A minibinder against a Bacillota nucleoside-diphosphate kinase

The target was a nucleoside-diphosphate kinase from Bacillota, an enzyme that transfers phosphate between nucleotides. The site combined a helical surface with neighbouring, largely hydrophobic strands.

Target sequence: MSSKTFIILKPDALERGLVDQITGRFLKAGFKIEHIHYRVVDYRLIKEHYKEVILREGEGFKDWLKIAFVGKPTIPMILGHDSDDGITIARELIGHYRPDRAKPGTIRHDYGIPVLDQNMPSMNLIHASDSQDAYNKEKNLWFKATLY

Starting binder, 73 residues: MKGATILNIVQKGPFIALIFRLPNGRALIEIVNVKRPYAVREFEEPEDEEEIERILSRYGLSRRDSESYEYLR

Structure prediction before any mutation:
Amino acid sequence: MSSKTFIILKPDALERGLVDQITGRFLKAGFKIEHIHYRVVDYRLIKEHYKEVILREGEGFKDWLKIAFVGKPTIPMILGHDSDDGITIARELIGHYRPDRAKPGTIRHDYGIPVLDQNMPSMNLIHASDSQDAYNKEKNLWFKATLY
Amino acid sequence: MKGATILNIVQKGPFIALIFRLPNGRALIEIVNVKRPYAVREFEEPEDEEEIERILSRYGLSRRDSESYEYLR
């Protein structure tokens, strides 16, 4: 009756000093931190992480990834929850990926900065896995050297 | 860190401390500076809770000021 999910505190969350506040939200929601890592992102890592988005969105998104992520720090985490529903709970907690569409009480609404250019991807504080398959792929990608 | 558990994550300005309990019972503190992501990361091995706070205070940090303190201790 337990579950796990994977999240990343993105560079904007770290740069804005929000690590404590965001982590607190997950802890208050019943998550426990099972693994945590400080990781400076290289292009190979972030390109693999977003490969399906790149296929859909094309070269402009790849350029944005270089600006938004490469050479910048992140904090990936594996979170446990006592329910079987931790992936869903985490995604509900963080809110819609566009902060201007996120419901009040979610992390992205409460701390997010709306994007002025609607055609550009937004940096939106946190990534969370959207499925069990995504969780498995993403934890292995971000943690493979440290879990074993 | 194999077998380590996170005790606390604290941030003030560019400094973040990750505070772990090692399997041998001692704490380990990793200090990072967000503004210098490639700088050599600092690791400290405090002997007790007073030393944890002393080390953190060098960076303007404290566990007691963090939102996670009540949930992770």

The binder's strands and loops covered target Leu14, Val19, Ile33, Ile36, Tyr38 and Val40, while its second helix lay against target Asp20, Leu27 and Lys28. All structures and outcomes here came from computation, not measurement. Each candidate was made from the best design so far, called the template, and compared with it.

The first candidate carried p.Leu18Asn in the binder's second strand, where leucine only grazed target Ile36 and Tyr38. Scored against the target, it showed a large loss in predicted affinity. It could not be placed with confidence. Asparagine is costly to remove from water without hydrogen-bond partners, which may have made it a poor match for this hydrophobic patch.

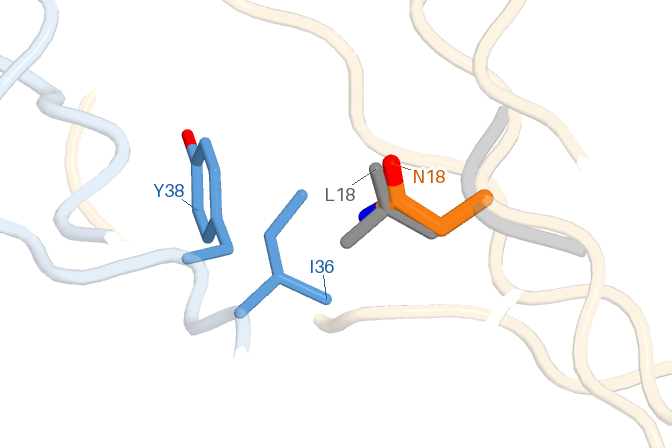
The p.Leu18Asn variant laid onto the template's pose, with the old side chain gray, the new one orange, and target Ile36 and Tyr38 blue. Here and below, any dashes link polar atoms that lie close in one sampled model; the text follows the consensus of the predictions, so the two can differ.

Mutation p.Gln11Ile replaced a first-strand glutamine that hydrogen-bonded to the backbone of target Leu14, Leu18 and Val19 and rested on Gly17 and Val19. Its interface was predicted to be far worse than the template's. No reliable binding arrangement emerged. An isoleucine side chain cannot form hydrogen bonds, so it probably left that stretch of target backbone unsatisfied.

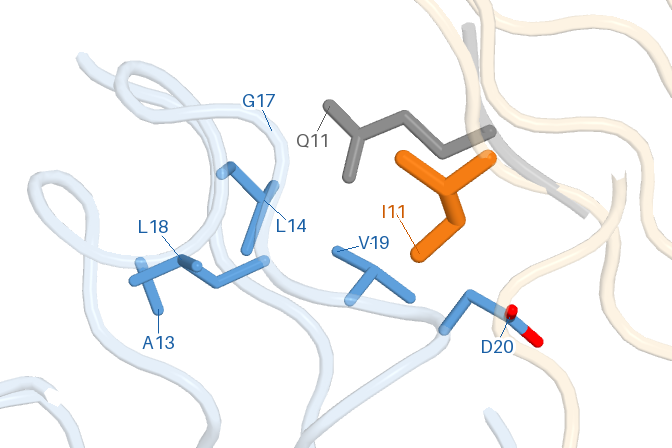
The p.Gln11Ile variant overlaid on the template's pose, near target Leu14 and Gly17 to Asp20.

The next candidate combined p.Ile16Ser in the second strand with p.Arg41Asn in the fourth. Ile16 had touched target Leu14 and Ile75, while Arg41 lay against target Tyr38 and hydrogen-bonded to its backbone. The modelled interaction suffered badly, and the binder's position became uncertain. Shortening these side chains could have removed both hydrophobic cover and a hydrogen bond, but their separate effects were unknown.

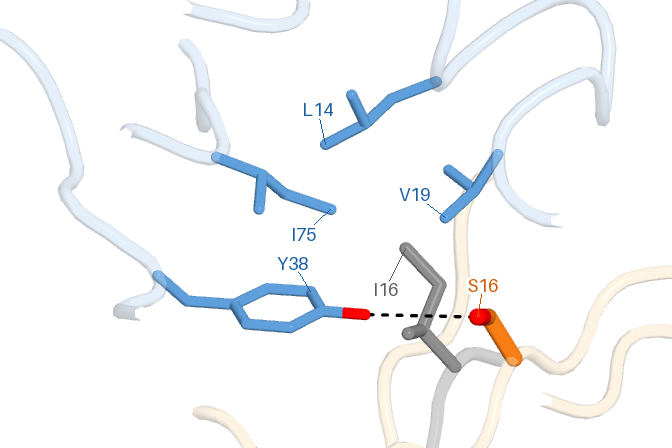
Mutation p.Ile16Ser with target Leu14, Val19, Tyr38 and Ile75.

Another pair, p.Gln11His and p.Leu72Ile, changed the backbone-binding glutamine and a second-helix leucine that touched target Leu27. Together they weakened predicted affinity. His11 contacted target Leu14, Gly17 and Val19 but hydrogen-bonded only to the Val19 backbone, and Ile72 still met target Leu27. Binder Val34 lost target Glu15 and Pro73, and binder Ser68 lost its backbone bond to target Asp20. The rigid histidine ring may have fitted the target backbone less well, although Ile72 could have contributed.

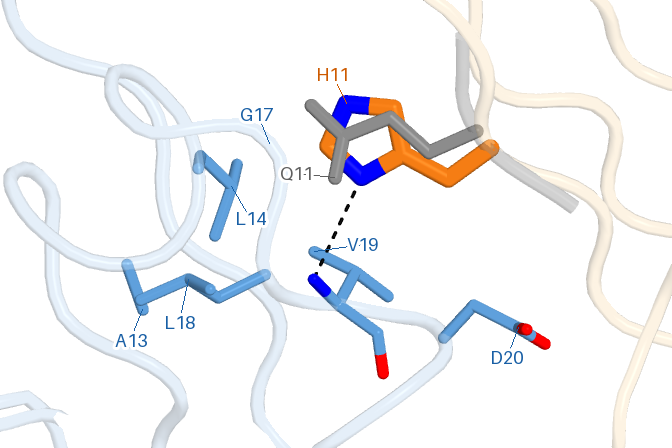
Mutation p.Gln11His beside target Leu14 and Gly17 to Asp20.

In the third strand, p.Asn33Val replaced a residue that just brushed target Tyr38. This variant showed a loss in computed affinity. Val33 made no lasting contact, but the following loop changed partners. Binder Arg36 gained target Glu15 and binder Ala39 gained target Tyr38 and Pro73, while binder Val34 lost target Leu14 and Pro73 and binder Pro37 lost target Val40. The cost was therefore probably indirect, through a shift of the loop.

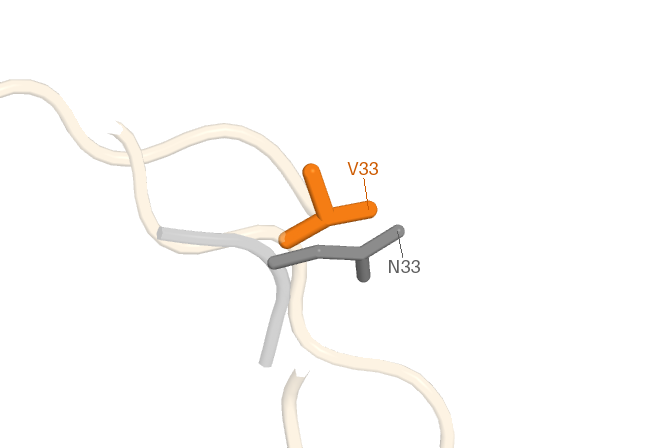
Mutation p.Asn33Val, with no target residue near enough to draw.

Mutation p.Gln11Asp put a shorter, acidic side chain where glutamine bonded to the backbone of target Leu14, Leu18 and Val19. Its predicted interface was better than the template's, and it became the new template. Asp11 hydrogen-bonded to the backbone of target Leu18, Val19 and Asp20 and still lay against Gly17 and Val19. Binder Ser68 gained a hydrogen bond to target Asp20, while binder Val34 lost target Glu15. This target segment begins a helix, where backbone NH groups are typically free and favor a negative charge, so the carboxylate probably acted as a helix cap.

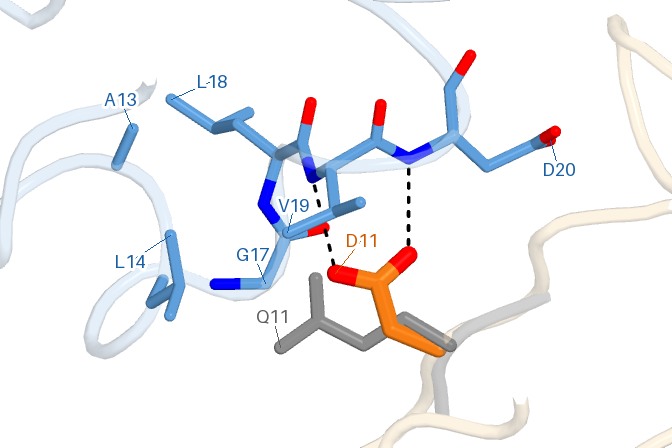
Mutation p.Gln11Asp with target Leu14, Gly17, Leu18, Val19 and Asp20.

That backbone-bonded aspartate was then lengthened by one carbon in p.Asp11Glu. The modelled interaction was essentially unaffected, and Asp11 stayed. Glu11 kept the bonds to target Val19 and Asp20, though not Leu18. Among other shifts, binder Glu67 gained a salt bridge with target Lys28 but approached the like-charged Asp20, and binder Ile16 lost target Ile75. The tie suggested that charge mattered more than exact length at position 11.

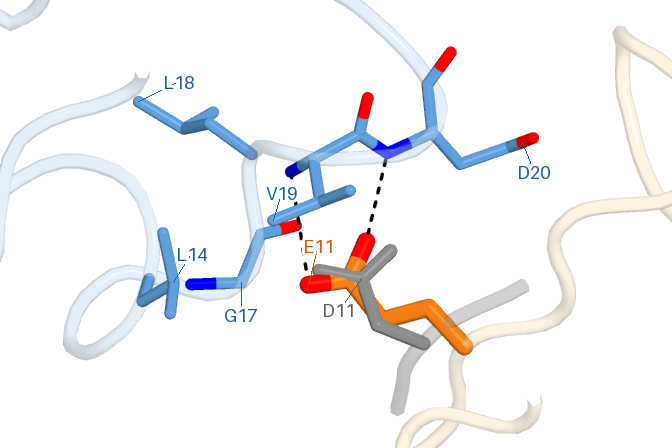
Mutation p.Asp11Glu beside target Leu14 and Gly17 to Asp20.

Mutation p.Leu18Lys changed the binder leucine that lightly touched target Ile36 and Tyr38. It sharply weakened predicted affinity, and no dependable model of the complex resulted. As with asparagine, the likely difficulty was a polar group in hydrophobic surroundings, whether at the interface or within the binder's own fold.

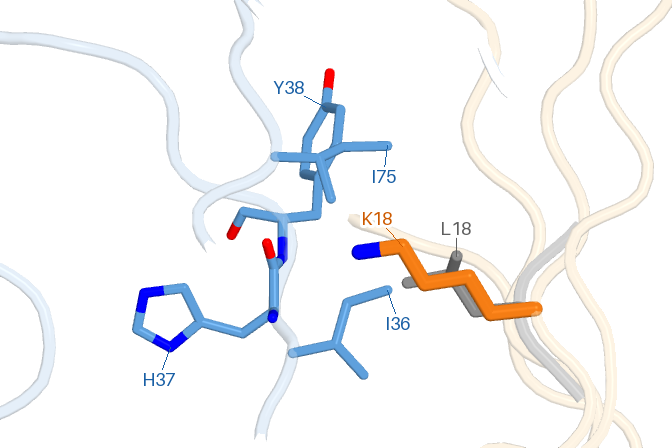
The p.Leu18Lys variant laid onto the template's pose, with target Ile36, His37, Tyr38 and Ile75.

In a binder loop, p.Tyr38Phe removed the hydroxyl from a ring resting on target Val40 and Gly71. Scored against the target, the variant showed no real change in predicted affinity and was not kept. Phenylalanine touched the same residues, so the hydroxyl appeared to add little.

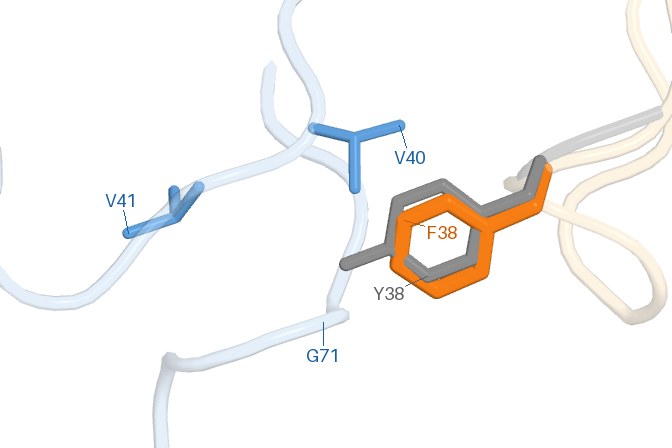
Binder mutation p.Tyr38Phe near target Val40, Val41 and Gly71.

In the second helix, p.Glu67Ser replaced a glutamate that touched target Asp20 and Gln21 and bonded to Asp20 through its own backbone. The computed interface was about equal to the template's, and Glu67 stayed. Ser67 retained that bond and added hydrogen bonds to the backbone and side chain of target Asp20. These may only have offset the lost packing, since polar contacts at a surface compete with water.

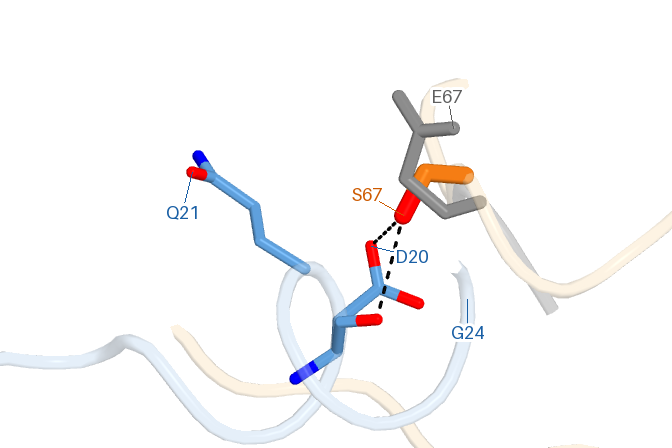
Mutation p.Glu67Ser with target Asp20, Gln21 and Gly24.

Mutation p.Val32Tyr enlarged a third-strand residue that lay against target Tyr38. The predicted interaction benefited, and this candidate became the template. Tyr32 met the same target ring, and binder Leu18 now settled against target Ile36. Packing was lost between binder Val34 and target Pro73, and between binder Arg41 and target Tyr38. An aromatic ring probably offered the target tyrosine a broader surface than valine had.

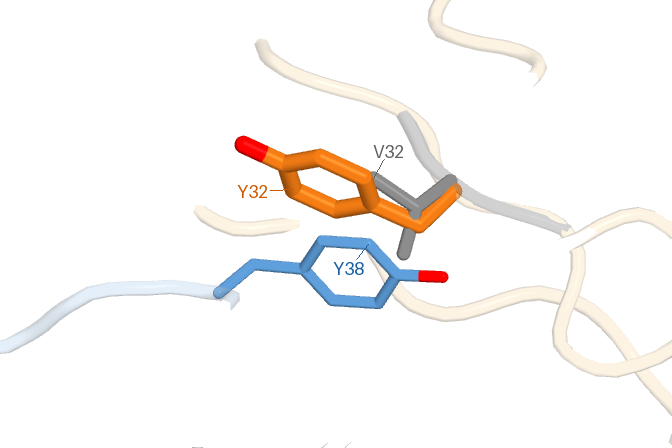
Mutation p.Val32Tyr beside target Tyr38.

The next candidate carried p.Glu67Met. In this template the glutamate touched target Gln21, formed a salt bridge with Lys28 and bonded through its backbone to Asp20. The mutation left predicted affinity about as it was and was not adopted. Met67 kept the backbone bond and lay on target Asp20 and Gly24, but the salt bridge disappeared, as did hydrogen bonds from binder Ser66 and Ser68 to target Asp20. New packing seemed to balance lost polar contacts.

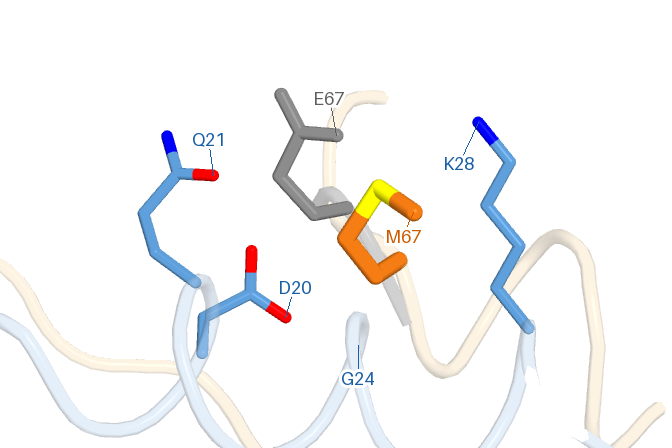
Mutation p.Glu67Met with target Asp20, Gln21, Gly24 and Lys28.

Mutation p.Tyr38Ser removed the binder loop's ring from its contact with target Val40. The variant showed essentially no change in computed affinity, and the tyrosine stayed. Ser38 had no persistent target contact, while binder Val34 regained target Pro73. Together with the phenylalanine result, this suggested that the interface depended little on this side chain.

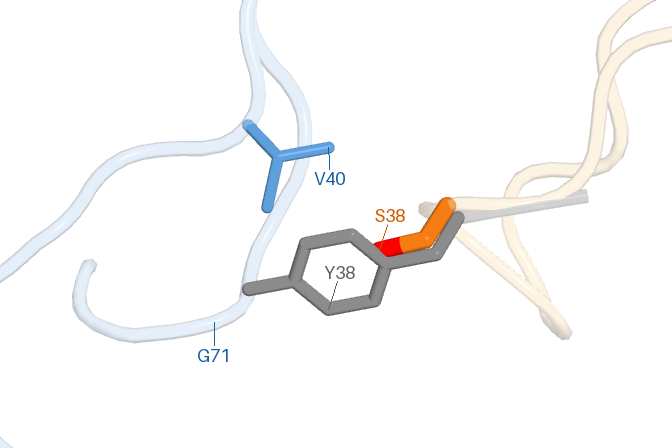
Binder mutation p.Tyr38Ser near target Val40 and Gly71.

Mutations p.Asp11Asn and p.Ser57Ala came together. Asp11 had bonded to the backbone of target Leu18, Val19 and Asp20, whereas Ser57, in the first helix, had no stable contact. The predicted interface was worse than the template's. Asn11 still touched target Gly17 and Val19 but bonded only to Val19, and Ala57 remained out of steady contact. Asparagine is close to aspartate in shape but neutral, so the result fitted the idea of a charged helix cap, although an effect of Ala57 could not be excluded.

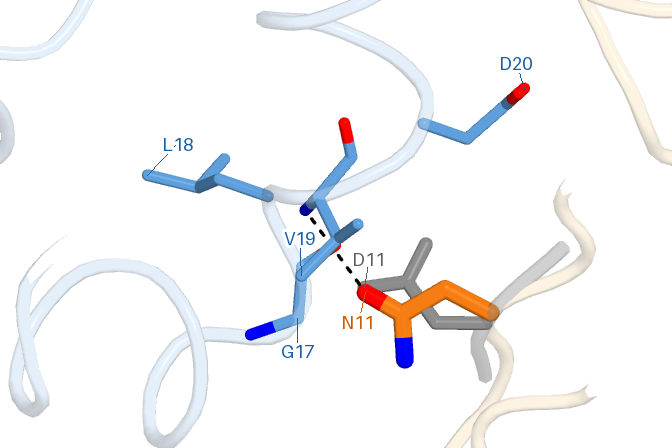
Mutation p.Asp11Asn with target Gly17, Leu18, Val19 and Asp20.

In the second helix, p.Ser68Val replaced a serine whose backbone and side chain both bonded to target Asp20. The modelled interaction was largely unaffected, and the template stood. Val68 kept the backbone bond and nestled against target Asp20, Thr23 and Leu27. Nonpolar contact apparently made up for the hydroxyl's hydrogen bond.

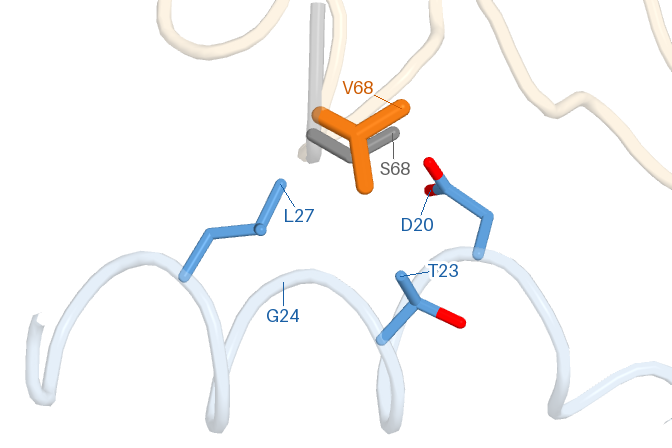
Mutation p.Ser68Val beside target Asp20, Thr23, Gly24 and Leu27.

Another candidate joined p.Ile9Val in the first strand with p.Glu67Ile in the second helix. Ile9 had touched target Thr23 and Ile36, and Glu67 had engaged target Asp20, Gln21 and Lys28. The pair improved predicted affinity, and both entered the template. Val9 only skimmed the target, while Ile67 kept the backbone bond to target Asp20 and lay across Gln21, Gly24 and Lys28. Binder Ile16 gained target Val19 and binder Leu18 gained target His37, although binder Ser66 and Ser68 lost their bonds to target Asp20. Isoleucine may have filled the hollow over the glycine, or the smaller valine may have let the sheet sit closer. Neither mutation was tested alone.

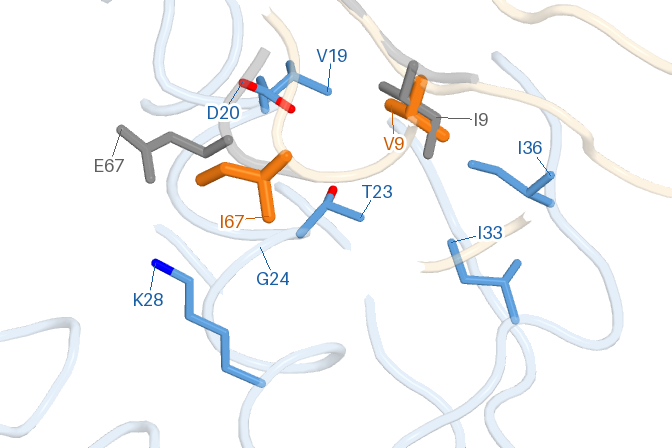
Mutations p.Ile9Val and p.Glu67Ile with target Asp20, Thr23, Gly24, Lys28 and Ile36.

Mutation p.Val34Ile, at a loop residue touching target Leu14 and Glu15, was paired with p.Glu70Lys, at a second-helix residue without steady target contact. Scored against the target, the variant showed about the same predicted affinity, and neither mutation was kept. Ile34 additionally reached target Pro73, and Lys70 found no lasting partner. Binder Ile16 lost target Val19 and binder Lys2 lost its bond to the backbone of target Tyr148, which may have cancelled any gain.

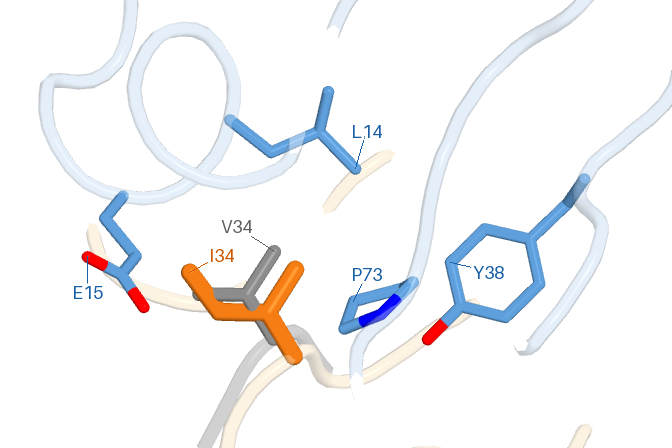
Mutation p.Val34Ile with target Leu14, Glu15, Tyr38 and Pro73.

Mutations p.Tyr32Pro and p.Val34Ala replaced the strand residue lying on target Tyr38 and the loop residue lying on target Leu14 and Glu15. The computed interface was far worse than the template's, and the binder could not be positioned reliably. Proline lacks the backbone NH used in strand pairing, and alanine offers little packing surface, so either or both could have been responsible.

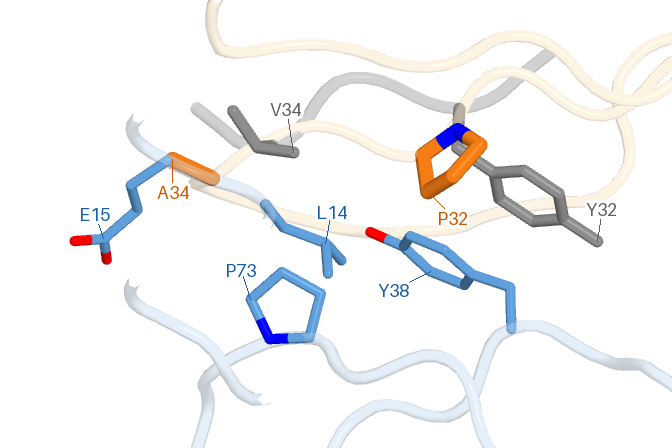
The variant carrying p.Tyr32Pro and p.Val34Ala overlaid on the template's pose, near target Leu14, Glu15, Tyr38 and Pro73.

The best design overall carried p.Ile9Val, p.Gln11Asp, p.Val32Tyr and p.Glu67Ile. It was predicted to be far better than the starting binder, and its interface was modelled with confidence.

Final sequence: MKGATILNVVDKGPFIALIFRLPNGRALIEIYNVKRPYAVREFEEPEDEEEIERILSRYGLSRRDSISYEYLR

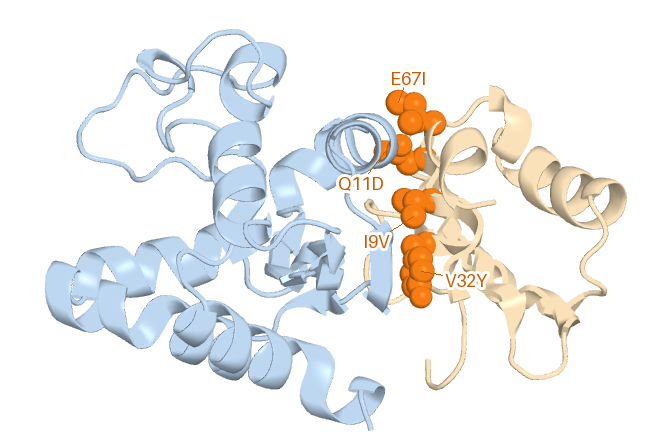
The whole final complex, with the target pale blue, the binder pale orange and the side chains that differ from the start as orange spheres.

For this target, the predictions favored an acidic side chain at binder position 11, facing the backbone of target Leu18 to Asp20, with aspartate and glutamate about equal. They also favored tyrosine over valine at position 32, against target Tyr38, and leucine at position 18, beside target Ile36. Valine at 9 and isoleucine at 67 were favored as a pair, the latter lying over target Gly24. Binder Ile6, Ile16, Phe20, Val34, Pro37, Tyr71 and Leu72 supplied further hydrophobic contact in the model, although none was changed on its own. Binder positions 38, 67 and 68 tolerated quite different side chains.

The predictions disfavored polar or charged residues at binder position 18, even where the leucine's contacts looked slight, as well as isoleucine at 11 and valine at 33. Less certainly, because the mutations came in pairs, they argued against histidine or asparagine at 11, short polar residues at 16 and 41, and proline at 32 with alanine at 34.